# A nanobody against a DUF2283 domain-containing protein: a case study in molecular recognition

The target is a bacterial DUF2283 domain-containing protein; the sequence may be one domain of it.

Target sequence: MQILYNVKTDLLYLRLDDRKQQVVNKRVSDDVVLDIGEDDRIVGIEILDASKHLNLEKLLPVKYELLSDGL

Starting nanobody, numbered sequentially along the chain: QVQLVETGGGLVQAGGSLRLSCAASGNNFSDYHMGWYRQAPGKQRELVAAITSAGMKKYADSVQGRFTISRDNAKNAVYLQMNSLTPEDTAVYFCNAFNFGRGDDDESYDYWGQGTQVTVSS

Here is the predicted structure of the unmutated complex.
């Protein structure tokens, strides 16, 4: 996963899949767009006004954690 | 690769209006986030307005309610309608095309036009 941030526009992009493929934009709110790729998978997420909607300092580092025992 | 050409600048009296146009050449215009920036003498270049590939718009506080950004993907064009102009709007206005790219390739994230002068007289 890549996290790309344009400081000039406050536009954040989460690249979840970097394969070349056809992508359709699906707007889910005023500031959030999903990029839908093959097999209806989410391949990217665009967030406009990202600093207003996210704590960018706490967004990194990213932690992947499987919850299996009620932890 | 994208090349950008701005038109529509000029001299206008305070309270007047101008419409800037930016013609883009190259492939995949609909995938780019487009923007207008301006630079007055002795100042840093600043964002004026942006419109995402999905059509979401953002404005600098100083132009909110007076300026309108729009795009026409069929014509590969982005526009800036500037109303109620004041001398503080005097600057060179630049068109910008932005794409997040695919990481480690030769693509640039940003493409810029050469700019068009807007001068607002009192």

Every structure and every outcome described here is computed; no binding has been measured.

1. The first design carries two substitutions in CDR3: glycine 101 to alanine and glycine 103 to threonine. In the starting nanobody, the backbone of Gly101 hydrogen-bonds to target Arg15, while Gly103 only grazes that same arginine. Predicted binding is weaker, and the starting nanobody remains the incumbent. The variant's placement on the target is not predicted reliably, so its new contacts cannot be read. Perhaps a side chain at 101 disturbs the backbone contact with Arg15, but the pair does not show which change matters.

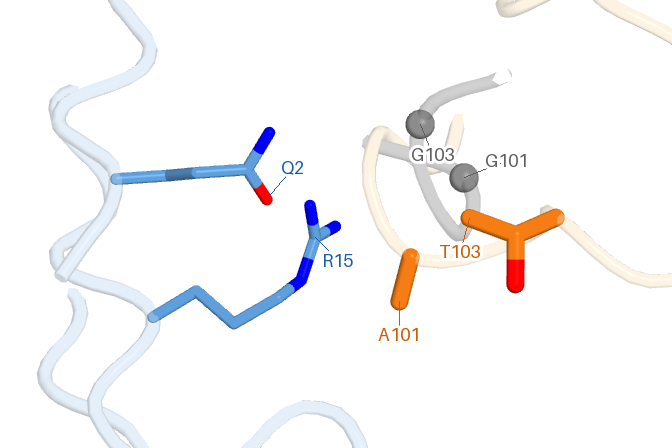
Glycine 101 to alanine and glycine 103 to threonine near target Gln2 and Arg15, laid onto the earlier pose; old side chains are gray, new ones orange and target residues blue. In every panel, a dashed line is a polar contact in that particular model; the discussion ignores those that don't recur across predictions.

2. Next come lysine 58 to leucine in CDR2 and phenylalanine 100 to histidine in CDR3. Lys58 forms a salt bridge with target Asp49 and hydrogen-bonds to the backbone of target Thr9. Phe100 lies against target Leu4, Leu11 and Tyr13, and its backbone hydrogen-bonds to Arg15. The design is inferior by the computed score and is set aside. No dependable pose shows what replaces these contacts. A likely reason is that leucine has no charge to offer Asp49, while histidine is more polar than phenylalanine beside the leucines; the two effects cannot be separated.

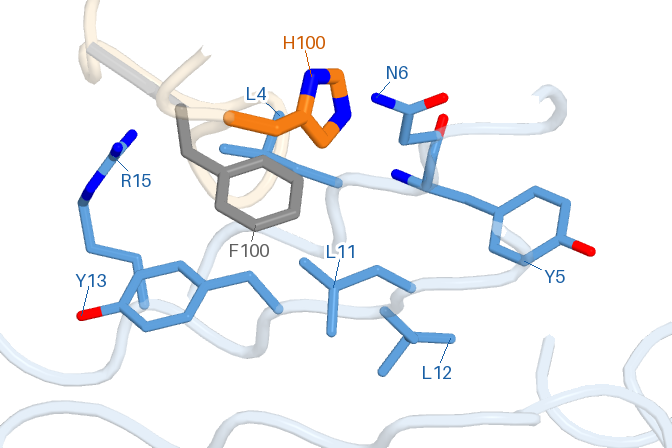
Phenylalanine 100 to histidine, laid onto the earlier pose, near target Leu4, Leu11, Tyr13 and Arg15.

3. Two CDR2 positions change together: alanine 54 to isoleucine and lysine 58 to asparagine. Ala54 lightly touches target Val33; Lys58 holds the Asp49 salt bridge and the hydrogen bond to the Thr9 backbone. Predicted affinity falls, so the starting nanobody stays in place. The new contacts are uncertain. Asparagine is polar but uncharged, so loss of the salt bridge is a plausible cause, though isoleucine 54 may contribute.

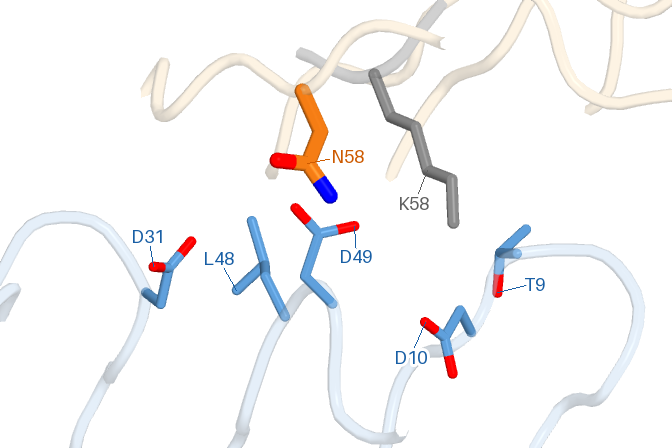
Lysine 58 to asparagine near target Thr9, Leu48 and Asp49.

4. This design combines arginine 102 to threonine with aspartate 110 to glycine, both in CDR3. Arg102 comes only marginally near target Arg15, whereas Asp110 forms a salt bridge with target Lys8. The result is expected to be a weaker binder and is not carried forward. Its pose is too uncertain to interpret in detail. Glycine cannot replace the negative charge of Asp110, which may explain the decline, but the change at 102 is not excluded.

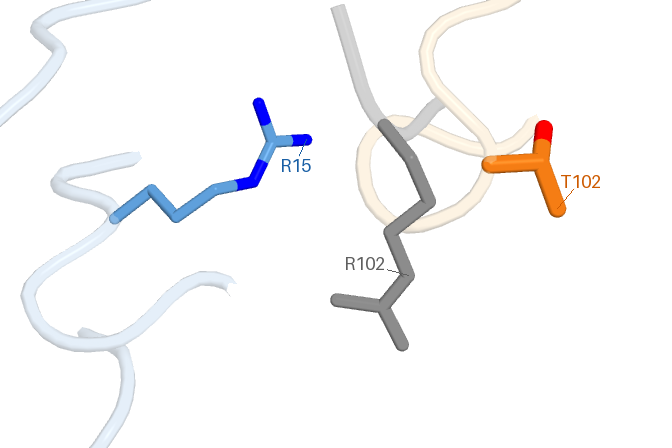
Arginine 102 to threonine, laid onto the earlier pose, near target Arg15.

5. Alanine 54 to threonine is paired with lysine 57 to isoleucine, again in CDR2. Ala54 has its slight contact with target Val33, and Lys57 has little more with target Leu48. Predicted binding is much stronger, and this design becomes the incumbent. Thr54 now lies against target Asn25 and Val33 and hydrogen-bonds to target Glu46. Ile57 still only skims Leu48. Elsewhere, Met56 gains Val32 and Glu46 but loses Arg27, Lys58 gains Leu48, and two hydrogen bonds disappear: His33 to Glu46 and the Phe100 backbone to Arg15. The contacts point towards threonine's small, partly polar side chain as a good match here, but the pair was not split.

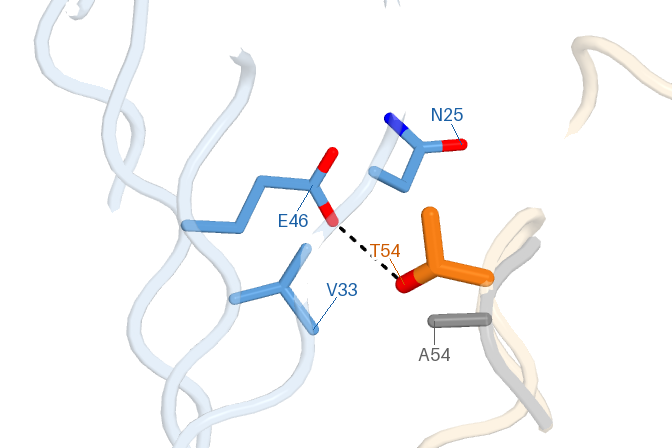
Alanine 54 to threonine near target Asn25, Val33 and Glu46.

6. On this new background, methionine 56 becomes proline and phenylalanine 100 becomes threonine. Met56 reaches across target Asp30, Asp31, Val32, Val33, Glu46 and Leu48. Phe100 covers target Leu4, Tyr5, Asn6, Leu11 and Tyr13. Predicted affinity falls sharply, and the incumbent is unchanged. The model gives no reliable view of the replacements. Both new side chains are smaller, so lost contact area is a reasonable inference, without a way to divide the blame.

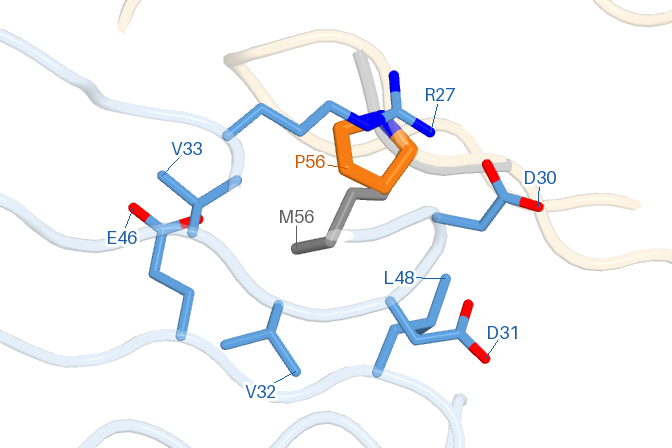
Methionine 56 to proline, laid onto the earlier pose, near target Asp30, Val33, Glu46 and Leu48.

7. Here histidine 33 in CDR1 becomes aspartate and phenylalanine 98 in CDR3 becomes threonine. His33 rests on target Leu11, and Phe98 on target Asn6. By the computed score the design is inferior, and it is dropped. Asp33 and Thr98 keep only faint contact with those same residues. Lys58 regains its hydrogen bond to the Thr9 backbone and packs against Asp49, though it no longer packs against Thr9. The smaller side chains probably cover less of the target, and the gains at Lys58 do not compensate in the prediction.

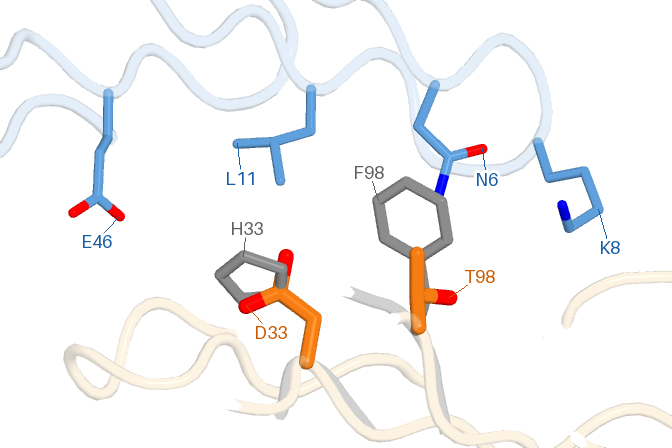
Histidine 33 to aspartate and phenylalanine 98 to threonine near target Asn6 and Leu11.

8. Isoleucine 57 to asparagine is tried with phenylalanine 98 to asparagine. Ile57 has a slight contact with target Leu48, while Phe98 packs against target Asn6. Predicted binding is greatly reduced, leaving the incumbent as it was. The new contacts cannot be trusted. Both substitutions replace a hydrophobic side chain with a polar one, which may suit these positions poorly; their separate effects are unknown.

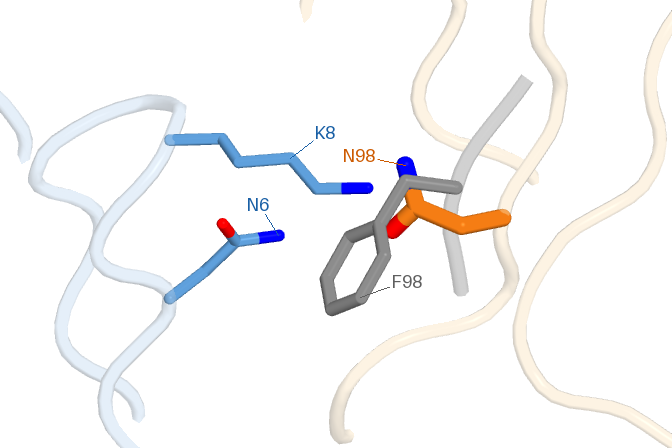
Phenylalanine 98 to asparagine near target Asn6 and Lys8.

9. The next pair is lysine 58 to valine and glycine 101 to glutamate. Lys58 packs against target Thr9 and Leu48 and pairs with the charge of Asp49; the Gly101 backbone hydrogen-bonds to Arg15. The design is expected to be a much weaker binder and goes no further. Its pose is unclear. Valine cannot form the salt bridge to Asp49, a likely part of the loss. Glutamate could in principle attract Arg15, but no such benefit is apparent.

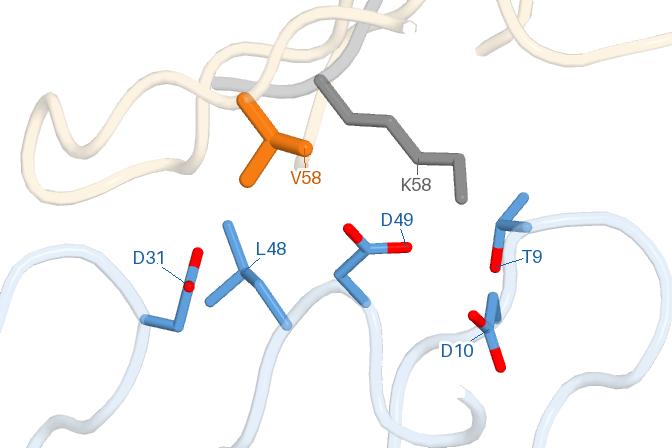
Lysine 58 to valine near target Thr9, Leu48 and Asp49.

10. Histidine 33 to tyrosine and phenylalanine 98 to leucine are introduced together. The old residues pack against target Leu11 and Asn6, respectively. Predicted binding is far weaker, and the incumbent holds. With no credible placement for either new side chain, the contacts do not explain the result. Tyrosine is larger than histidine, and leucine lacks phenylalanine's aromatic ring; either difference might matter.

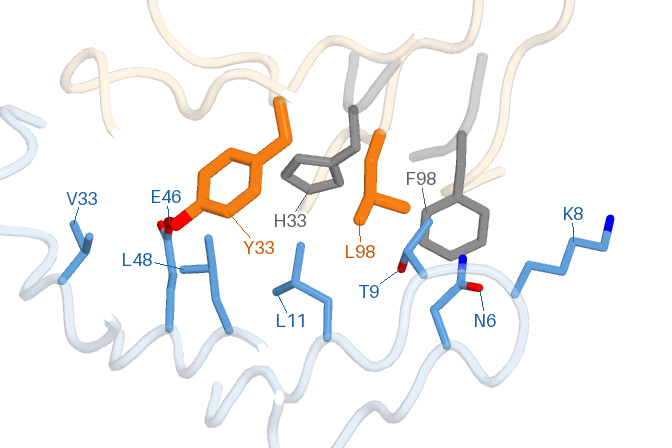
Histidine 33 to tyrosine and phenylalanine 98 to leucine near target Asn6, Lys8 and Leu11.

11. Two CDR3 aromatics change: phenylalanine 98 to glycine and phenylalanine 100 to tryptophan. Phe98 packs against target Asn6, and Phe100 spans Leu4, Tyr5, Asn6, Leu11 and Tyr13. Predicted affinity drops by a wide margin, so neither change is kept. Gly98 has no lasting contact with the target. Trp100 retains Leu4, Asn6 and Leu11 but loses Tyr5 and Tyr13, and the binder's Trp112 loses its packing against target Lys8. The larger ring at 100 apparently does not make up for the missing side chain at 98.

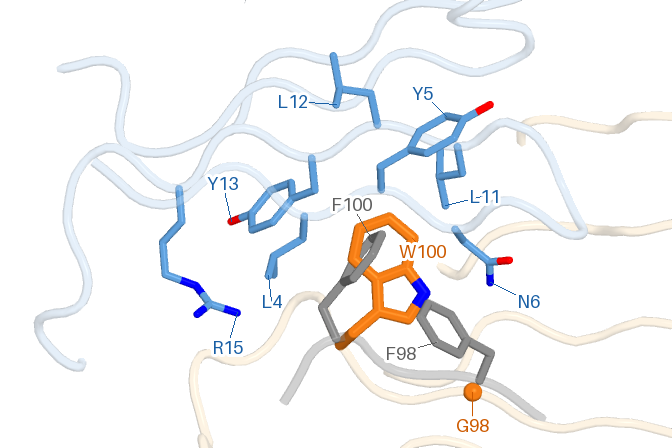
Phenylalanine 98 to glycine and phenylalanine 100 to tryptophan near target Leu4, Asn6, Leu11 and Tyr13.

12. Asparagine 96 to glutamate and arginine 102 to lysine come next in CDR3. Asn96 makes no stable contact with the target; Arg102 sits near Arg15, a residue of like charge. The design is superior by the computed score and becomes the incumbent. Glu96 forms a salt bridge with target Lys8, while Lys102 merely brushes Arg15. Lys58 again hydrogen-bonds to the Thr9 backbone and packs against Asp49, giving up its packing against Thr9. The new opposite-charge pair at 96 is the clearest likely benefit, though the contribution of Lys102 is not isolated.

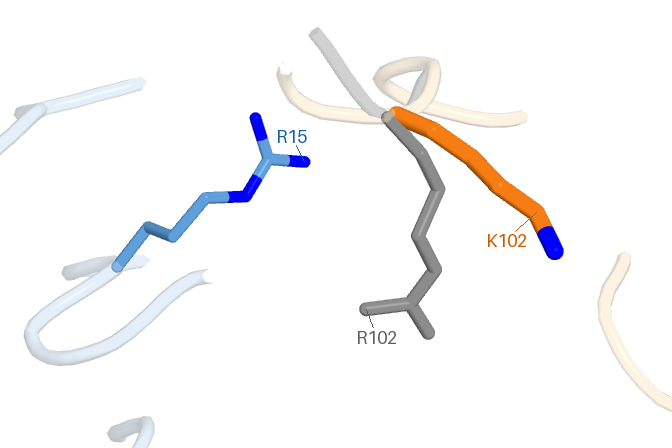
Arginine 102 to lysine near target Arg15.

13. Isoleucine 57 to methionine accompanies lysine 58 to arginine. Ile57 lightly meets target Leu48. Lys58 combines the Asp49 salt bridge, the hydrogen bond to the Thr9 backbone and packing against Leu48 and Asp49. Predicted binding is much reduced, and the design is discarded. No firm pose is available. Arginine keeps the positive charge, so charge alone may not be enough at 58; its bulkier end group may fit less well, although methionine 57 could also be responsible.

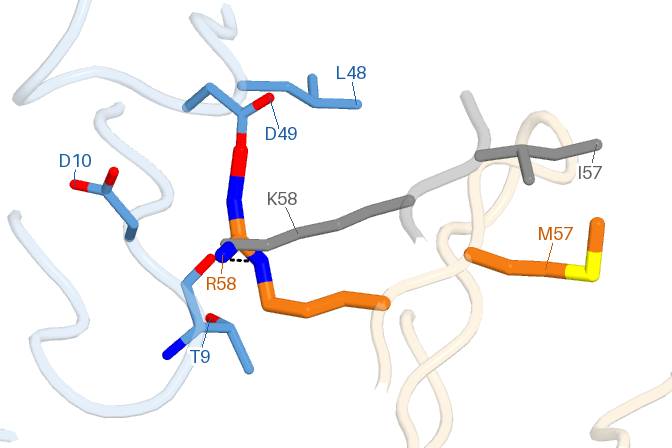
Lysine 58 to arginine and isoleucine 57 to methionine near target Thr9, Leu48 and Asp49.

14. This design changes lysine 58 to histidine and glycine 103 to histidine. Lys58 has the contacts just described, and Gly103 barely reaches Arg15. It is expected to bind far more weakly, so the incumbent stands. The whole pose shifts. His58 has only light contact with Thr9 and Asp49, and His103 with target Val23 and Asn25. His33 recovers a hydrogen bond to Glu46, but the binder's Asp31 now lies near that like-charged residue. Packing by Leu47 on Thr9, Thr52 on Leu11 and Thr54 on Asn25 is lost. Weaker anchoring at 58 is a plausible contributor, not a proven one.

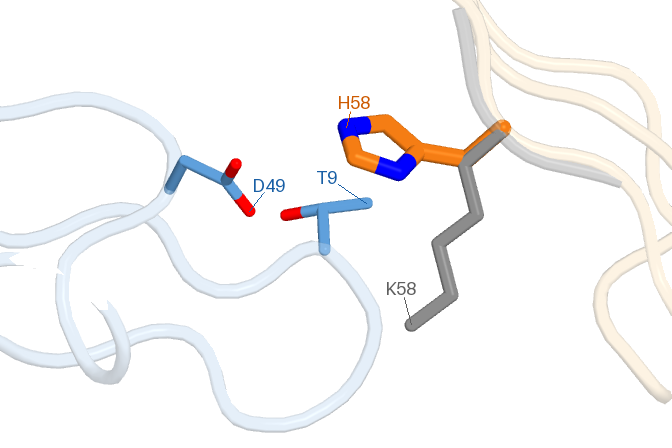
Lysine 58 to histidine near target Thr9 and Asp49, with the old binder laid onto the new pose.

15. Glycine 103 to threonine returns, now with tyrosine 109 to glutamine. Gly103 touches Arg15 only slightly, and Tyr109 has no steady target contact. Predicted binding is improved, and this design replaces the incumbent. The Thr103 backbone hydrogen-bonds to Arg15, and the residue packs against target Asp18. The Phe100 backbone regains its hydrogen bond to Arg15, while Asp104 packs against target Gln2 and bonds to it through its backbone. Gln109 still makes no steady contact. The added CDR3 contacts probably help, but a less direct effect of Gln109 remains possible.

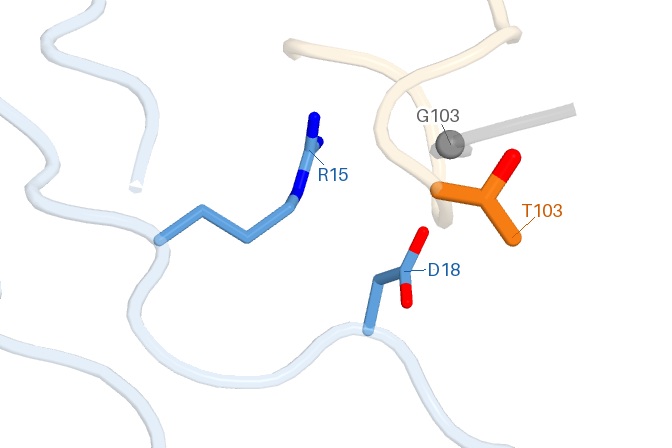
Glycine 103 to threonine near target Arg15 and Asp18.

16. Phenylalanine 98 to methionine is combined with lysine 102 to glutamine. Phe98 packs against Asn6; Lys102 makes slight contact with Arg15 and Asp18. Predicted affinity falls, and the incumbent is retained. Met98 still packs against Asn6 and Gln102 keeps its predecessor's slight contacts, but the Phe100 backbone loses its hydrogen bond to Arg15. That loss may contribute; the local contacts otherwise explain little.

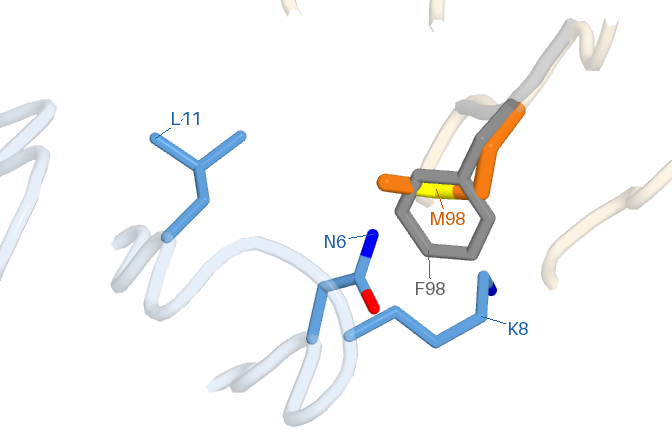
Phenylalanine 98 to methionine near target Asn6, Lys8 and Leu11.

The best design overall is the one from paragraph 15, predicted to bind far more strongly than the starting nanobody. It carries threonine 54, isoleucine 57, glutamate 96, lysine 102, threonine 103 and glutamine 109.

Final sequence: QVQLVETGGGLVQAGGSLRLSCAASGNNFSDYHMGWYRQAPGKQRELVAAITSTGMIKYADSVQGRFTISRDNAKNAVYLQMNSLTPEDTAVYFCEAFNFGKTDDDESQDYWGQGTQVTVSS

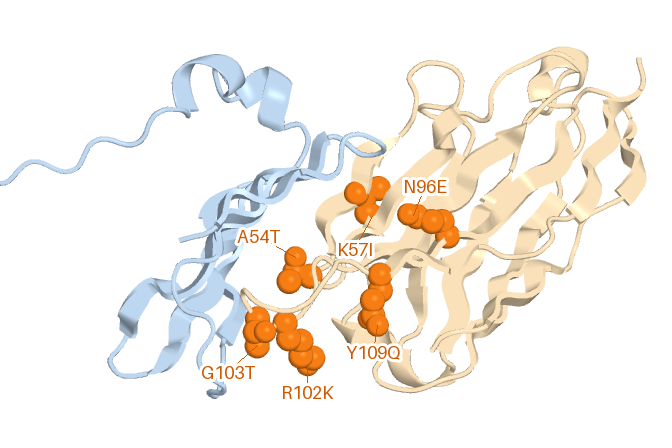
The whole final complex, with the target pale blue, the binder pale orange and the side chains that differ from the start shown as orange spheres.

What this target wants from a binder, as far as the predictions show, is a hydrophobic centre framed by well-placed charges. They favor phenylalanine at 100 over the leucines and tyrosines, phenylalanine at 98 beside Asn6, and methionine at 56 across the Val33 and Leu48 region. Lysine at 58 suits Asp49 and the Thr9 backbone; leucine, asparagine, valine, arginine and histidine all appear in weaker designs, though always alongside another change. Negative side chains at 96 and 110 suit Lys8. Threonine at 54 can meet both Val33 and Glu46, and glycine at 101 is best kept for its backbone contact with Arg15. Threonine at 103 is favored only in the later background; with alanine 101 in the starting nanobody it accompanies a loss. The predictions advise against trimming the aromatics at 98 and 100, removing the charge at 58, or assuming that a similar residue will do. Because every design changes two positions at once, these are preferences to test singly, not settled rules.